Researcher: How does a small protein grip a surface where nonpolar side chains lie among acids and lysines? Covering the former can mean stripping water from the latter. Here that surface belongs to a bacterial antitoxin, and the design is a 79-residue minibinder.

The target sequence is: MRENEIVLDVLQSIRTAAVRILKKMEAIHSPADFDATEENKDSLDVICMQLTGIGEGLKQIDKLTDGRLLDGYPEVDWKGLKGVRDVIAHQYFSISTEAVYDACRKDIPALMAAVEKIIRDKC

The starting binder is: SKLSEKEKEKIVKKNAKTLVKLGMDKKEAKDILRHGFESLLHLSVDISEFISENKLEPSDKEKKELKKVERAIFKAANQ

The two are predicted to dock like this:
Amino acid sequence: MRENEIVLDVLQSIRTAAVRILKKMEAIHSPADFDATEENKDSLDVICMQLTGIGEGLKQIDKLTDGRLLDGYPEVDWKGLKGVRDVIAHQYFSISTEAVYDACRKDIPALMAAVEKIIRDKC
Amino acid sequence: SKLSEKEKEKIVKKNAKTLVKLGMDKKEAKDILRHGFESLLHLSVDISEFISENKLEPSDKEKKELKKVERAIFKAANQ
């Protein structure tokens, strides 16, 4: 598969993951809601899995494009999203539901908008 | 956030003390906290990187203080 086709496939997967996050967030109105029910705890687990996949996908895009593609869309906090795995995986701090909630409310919508622009502009 | 820039800076100065106690440069601590109003995840990543790069082993008390920093920025940013 050519690099442009790989980048497009990764962007499509990121978009799908972002849509899944936003759907799960329909029932989440504060960080505390993640712990309110077993369903919401399960939603947090799904969200963290999707966030991790998004961060790893963004790192792969940077590698394939020498960092030049994502830099064209500075409205997204790329460092936060690329580093999310470390925030989720590190056991020194219990999972920061504030950081996850903030990412889902702010970073994911901005990411969605940017990914849709990239797909439209570069395809 | 509905807070004025002066109100945000007061919160930044207060919470920077926790990061400086861990050995972070004062200007750096303030800069990452200012950015935390825009992205709390980015602030969390910056703190995680500082801990890793300096091979710190925060105590349970220090972990609780770091969590308070994140909560304070979250609360201020989402008023």

Modeller: All structures and outcomes here are computed predictions, not laboratory measurements. Each variant is compared with its template, the best design so far. Among the residues we discuss, those numbered 35 to 74 are the binder's, and the rest are the target's.

Researcher: Tell me whether changing Leu40 to Arg and Val45 to Tyr gains or loses affinity.

Modeller: It loses a great deal of predicted affinity. In the template's helix 3, Leu40 rests on the target's Glu98, Ala99 and Asp102, and Val45 on Lys79, Gly80, Gly83 and Val87. The variant has no reliable placement. Crowding is plausible, but neither change can be singled out.

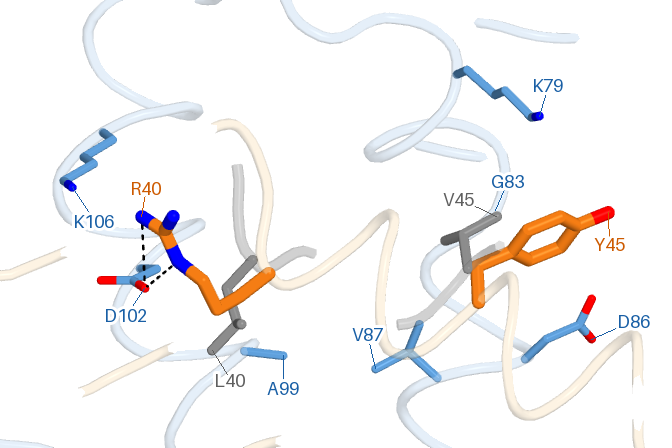
Leu40 to Arg and Val45 to Tyr, with old side chains gray, new ones orange, and target residues including Val87 and Asp102 blue. Dashes in these pictures mark polar contacts in a single prediction; some don't hold up in repeat predictions, and the text doesn't count them.

Researcher: In what direction, if any, would Leu40 to Met move binding?

Modeller: Downward, in the prediction. Met keeps the packing and backbone hydrogen bond with the target's Asp102 but leaves Glu98 and Ala99. Hydrogen bonds from binder His35 and Phe37 also go, while Ser39 gains one to Asp77. Branched leucine probably fits this spot better.

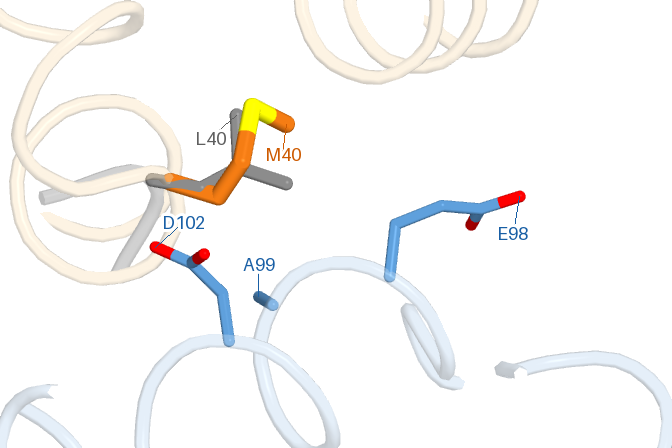
Leu40 to Met beside target Glu98, Ala99 and Asp102.

Researcher: Which way does affinity move with Glu49 to Asp?

Modeller: Predicted affinity stays about level, and the template stands. This helix 3 residue loses its salt bridge to the target's Lys79 and sits near the like-charged Asp86. Both sound costly, so the bridge may contribute little.

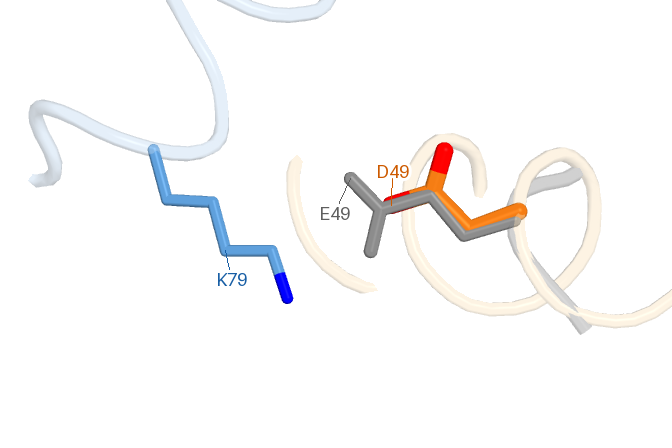
Glu49 to Asp with target Lys79.

Researcher: Does the variant with Leu41 to Asp and Lys63 to Leu gain or lose affinity?

Modeller: It is predicted to lose heavily. Leu41, in helix 3, nestles among the target's Gly80, Leu81, Val84, Val87 and Ala103. Lys63, in helix 4, touches Tyr92 and Phe93 and hydrogen-bonds to the Tyr92 backbone. No dependable complex emerges afterward. Burying an acid is a likely cause, though the changes come together.

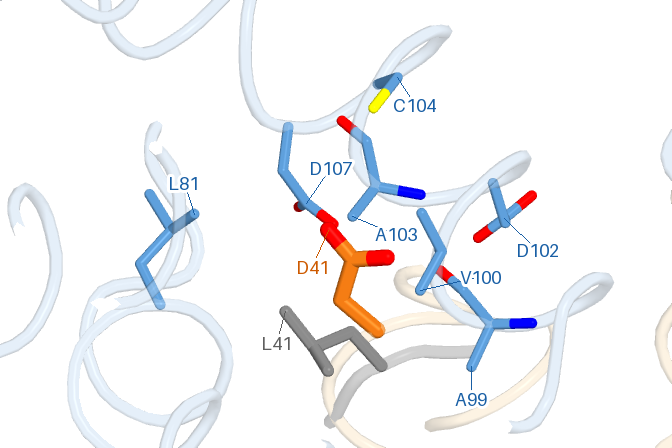
Leu41 to Asp, overlaid on the template's pose, near target Leu81, Ala103 and Asp107.

Researcher: Where, if anywhere, would Phe74 to Lys take binding?

Modeller: Far downward, as modelled. The helix 4 ring lies against the target's Pro31, Glu98, Tyr101 and Asp102, and with lysine the binder's position becomes uncertain. A positive charge near those acids apparently cannot replace a broad, flat packing surface.

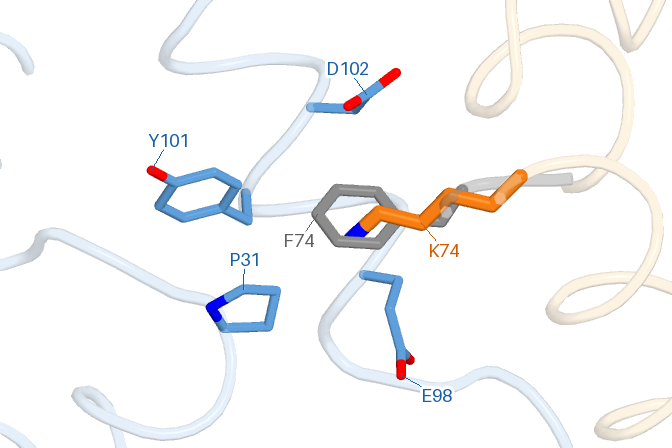
Phe74 to Lys with target Pro31, Glu98, Tyr101 and Asp102.

Researcher: Which direction does affinity move with His42 to Tyr?

Modeller: Predicted affinity falls. The new ring in helix 3 still touches the target's Asp77 and Lys79 but lacks histidine's hydrogen bond to Asp77. Binder His35 and Phe37 lose hydrogen bonds too, and Ser39 switches its bond from Asp107 to Asp77. That wider disturbance may be the cost.

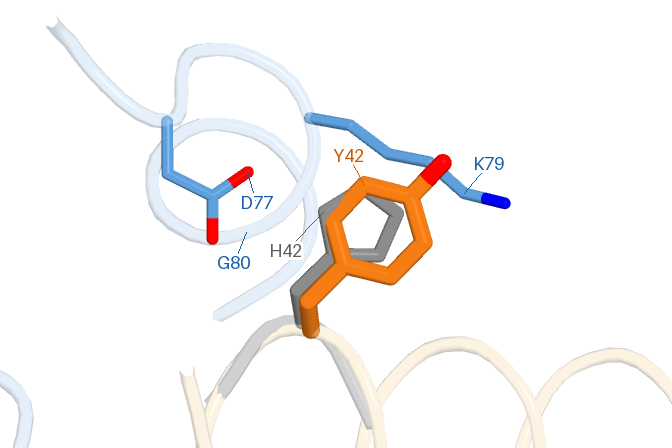
His42 to Tyr near target Asp77, Lys79 and Gly80.

Researcher: Tell me whether Asp46 to Ser gains or loses affinity.

Modeller: It gains predicted affinity and becomes the template. Aspartate in helix 3 forms a salt bridge with the target's Lys79, which serine only grazes. Binder Glu70 gains contact with Phe93, while His35 loses its bond to Asp77. These contacts do not readily explain the gain; perhaps the acid costs more to dehydrate than its bridge repays.

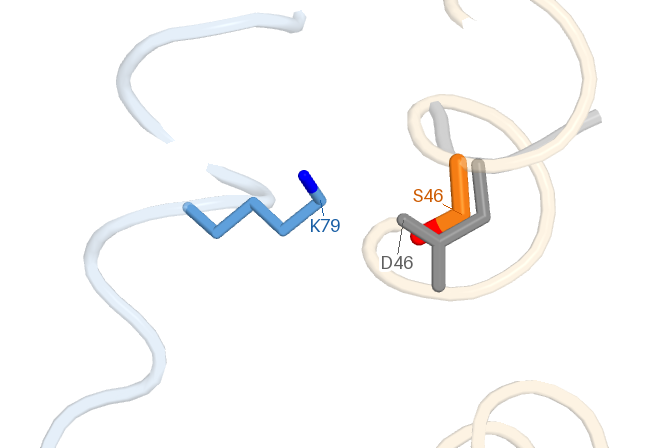
Asp46 to Ser beside target Lys79.

Researcher: In what direction, if any, would Leu40 to Phe move binding?

Modeller: Sharply downward, by prediction. Phenylalanine keeps leucine's partners, but elsewhere the Phe37 backbone loses its hydrogen bond to the target's Lys106, Glu70 loses its bond to Ser96, and Ser39 stops packing against Asp77. The larger ring may shift how the binder sits.

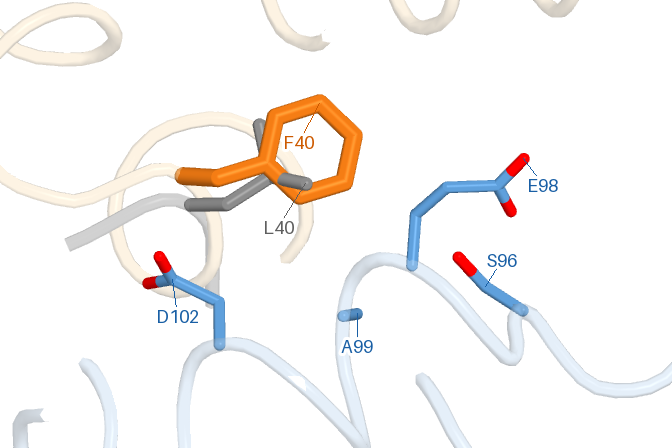
Leu40 to Phe with target Ser96, Glu98, Ala99 and Asp102.

Researcher: Which way does affinity go with Ser39 to Glu and Leu66 to Tyr?

Modeller: Computed affinity drops steeply. Ser39, in the loop before helix 3, hydrogen-bonds to the target's Asp107, whereas glutamate puts a negative charge near both Asp107 and Asp77. Position 66 in helix 4 touches Phe93 either way. Repulsion looks likely, though tyrosine may contribute.

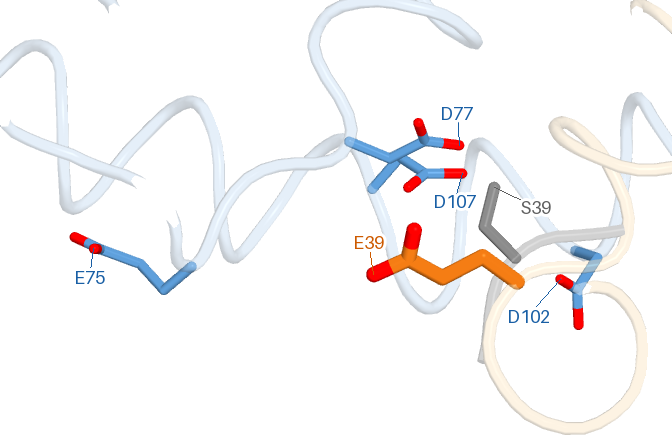
Ser39 to Glu near target Asp77 and Asp107.

Researcher: Is affinity gained or lost with Glu49 to Lys and Phe74 to Met?

Modeller: Much of it is predicted to be lost, and the variant finds no convincing orientation. Lysine cannot reproduce the salt bridge to the target's Lys79, and methionine lacks the ring that meets Pro31 and Tyr101. Either change, or both, could be responsible.

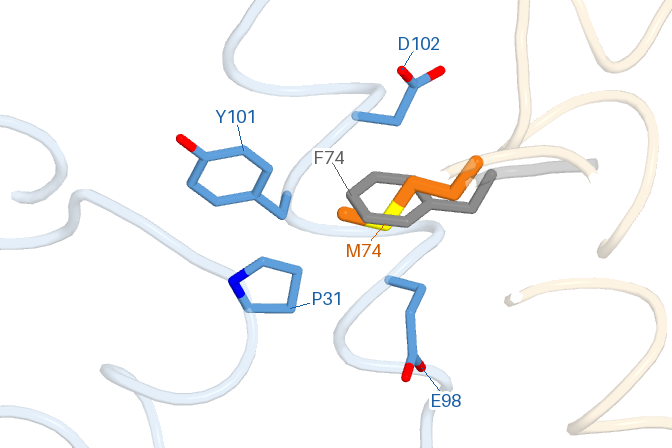
Phe74 to Met beside target Pro31, Glu98, Tyr101 and Asp102.

Researcher: How, if at all, would Leu41 to Glu move binding?

Modeller: Far downward in the prediction, with no trustworthy bound arrangement. This time an acid at position 41 is the only change. That supports the idea that the pocket formed by the target's Leu81, Val84 and Ala103 offers a buried charge little compensation for lost water.

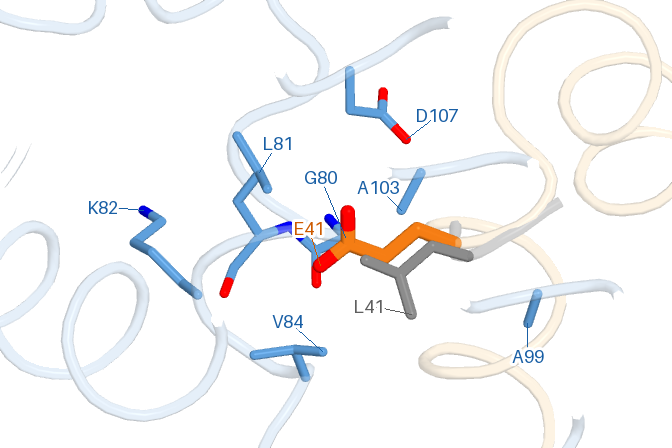
Leu41 to Glu, overlaid on the template's pose, near target Leu81, Val84 and Ala103.

Researcher: Which direction does affinity take with Leu66 to Met and Phe74 to Met?

Modeller: Modelled affinity falls a long way. Met66 still meets the target's Phe93, but Met74 keeps only Glu98, giving up Pro31, Tyr101 and Asp102. Binder Glu70 also loses its bond to Ser96. The missing ring is the likelier cause, given the Phe74 to Lys result, but it is not isolated here.

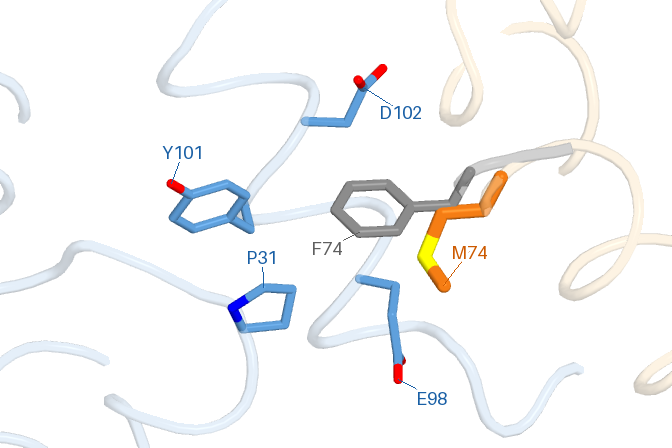
Phe74 to Met with target Pro31, Glu98, Tyr101 and Asp102.

Researcher: Tell me whether His42 to Phe with Ser44 to Thr gains or loses affinity.

Modeller: It gains predicted affinity, and both changes join Ser46 in the template. Phe42 lies against the target's Asp77 and Lys79 without histidine's hydrogen bond, so that bond seems dispensable. Thr44, a methyl group larger than serine, keeps Val87 and also reaches Phe93 from helix 3. Binder Ser39 adds a bond to Asp77, and Ser48 settles against His90. The credit cannot be divided between the changes.

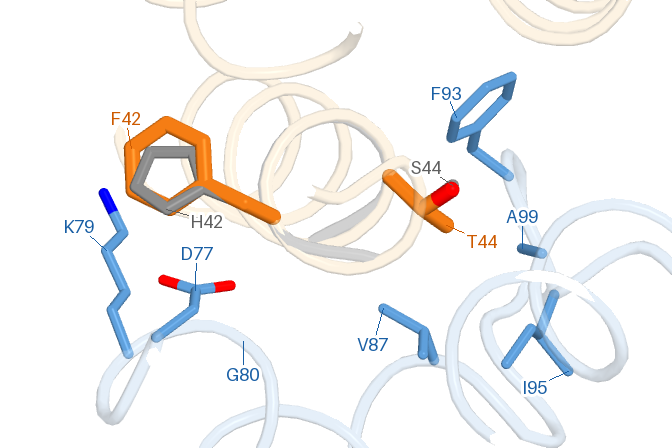
His42 to Phe and Ser44 to Thr with target Asp77, Lys79, Val87 and Phe93.

Researcher: In what direction, if any, would changing Ser46 back to Asp move binding?

Modeller: Steeply downward, as computed. The salt bridge to the target's Lys79 returns, but Phe37 loses its bond to Lys106, Ser39 its bond to Asp107, and Thr44 its contact with Phe93. An attractive charge pair may come at the expense of the surrounding fit.

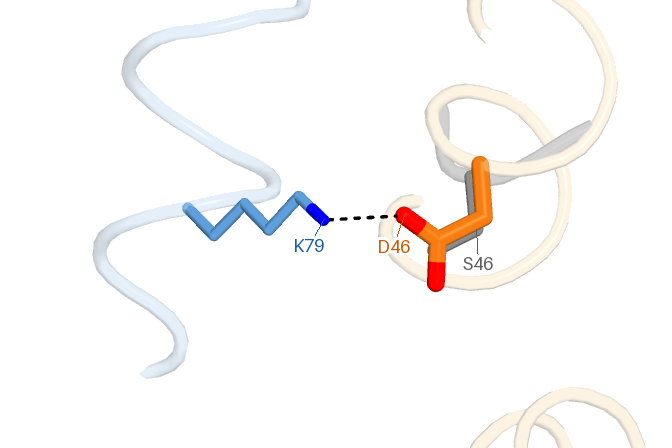
Ser46 to Asp beside target Lys79.

Researcher: Which way does affinity move with Glu70 to Leu?

Modeller: Predicted affinity drops greatly. Leucine preserves this helix 4 position's packing against the target's Phe93 but cannot hydrogen-bond to Ser96. Binder Ser48 and Ser52 also lose contacts with His90. Glutamate's polar tip may help align this side of the interface.

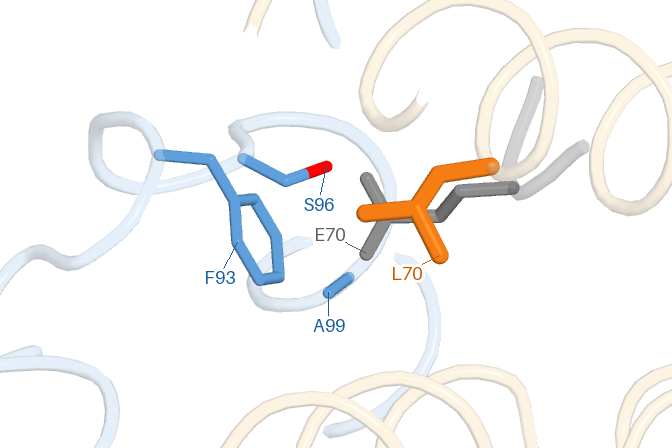
Glu70 to Leu near target Phe93, Ser96 and Ala99.

Researcher: Does Val45 to Ala with Glu57 to Asp gain or lose affinity?

Modeller: A large loss is predicted. In the template, Val45 covers the target helix around Gly80, Gly83 and Val87, while Glu57 reaches Tyr92 from a loop. Both side chains shrink, and the variant cannot be placed with confidence. Alanine may leave a gap over the glycines, though the loop change could matter too.

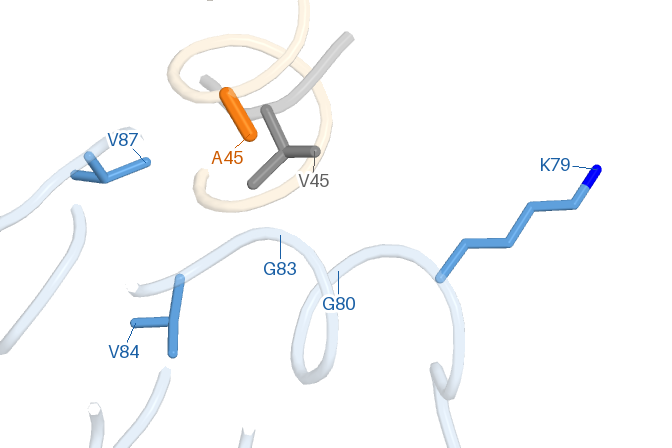
Val45 to Ala with target Gly80, Gly83 and Val87.

Researcher: Where, if anywhere, would Ser46 to Asn take binding?

Modeller: Predicted binding stays about the same, so the template keeps serine. Asparagine hydrogen-bonds to the target's Lys79, which serine hardly reaches, and new bonds appear at binder Phe42 and Ser48 without evident benefit. Since asparagine is close to aspartate in size, charge seems the likelier reason aspartate fares worse.

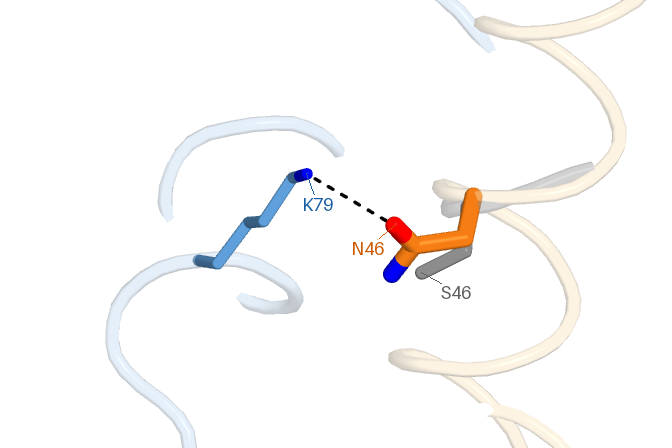
Ser46 to Asn beside target Lys79.

Researcher: Which direction does affinity move with Pro58 to Arg and Lys67 to Arg?

Modeller: Far downward, by prediction. Pro58, in a loop, leans on the target's Tyr92, while Arg58 finds no lasting partner. Lys67, in helix 4, touches Phe93 and bonds to the Ser94 backbone; Arg67 bonds to Gln91 instead. Binder Phe37, Ser39 and Thr44 lose contacts as well. Poorer cover of the aromatic pair may explain it, through either change.

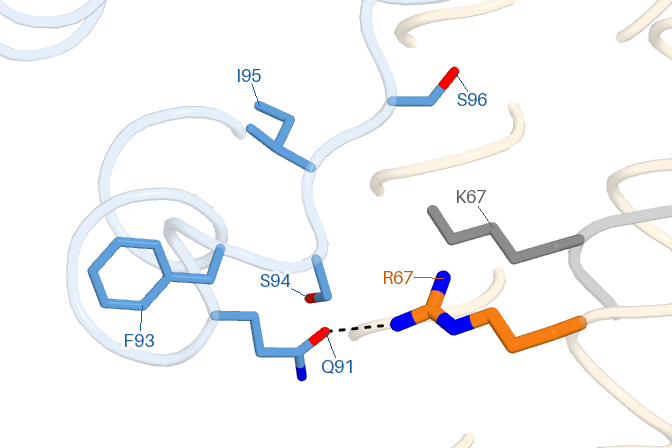
Lys67 to Arg near target Gln91, Phe93 and Ser94.

Researcher: Which design comes out best overall?

Modeller: The one carrying His42 to Phe, Ser44 to Thr and Asp46 to Ser. It is predicted to bind far better than the start, and its interface is modelled with confidence.

Its sequence is: SKLSEKEKEKIVKKNAKTLVKLGMDKKEAKDILRHGFESLLFLTVSISEFISENKLEPSDKEKKELKKVERAIFKAANQ

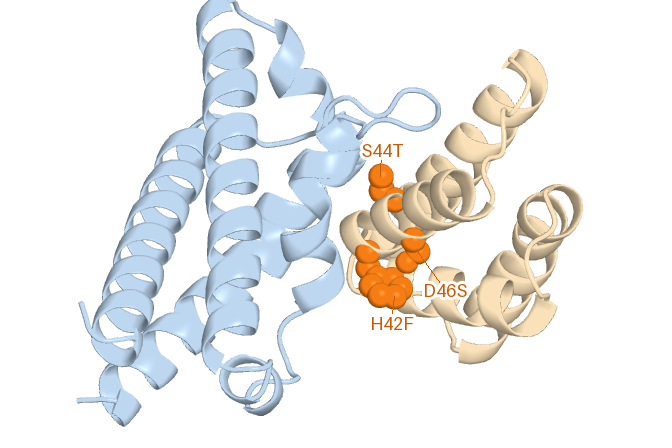
The final complex, with the target pale blue, the binder pale orange, and the changed side chains Phe42, Thr44 and Ser46 as orange spheres.

Researcher: What does this target want from a binder?

Modeller: The predictions favor closely fitted nonpolar side chains: Leu41 in the pocket by the target's Leu81 and Val84, Leu40 against Ala99, and the Phe74 ring against Pro31 and Tyr101. Val45 over the target's glycines and close cover of Tyr92 and Phe93 also look useful, though that evidence comes from paired changes.

Around this core, they favor Phe42 together with Thr44, a neutral Ser or Asn at 46, Glu70 bonding to the target's Ser96, and probably a small hydrogen-bond donor at 39 between Asp77 and Asp107. They disfavor acids at 41 and 46, and probably at 39, as well as longer or bulkier residues at 40 and loss of the ring at 74. Salt bridges to the target's Lys79 appear to count for less than the fit around them.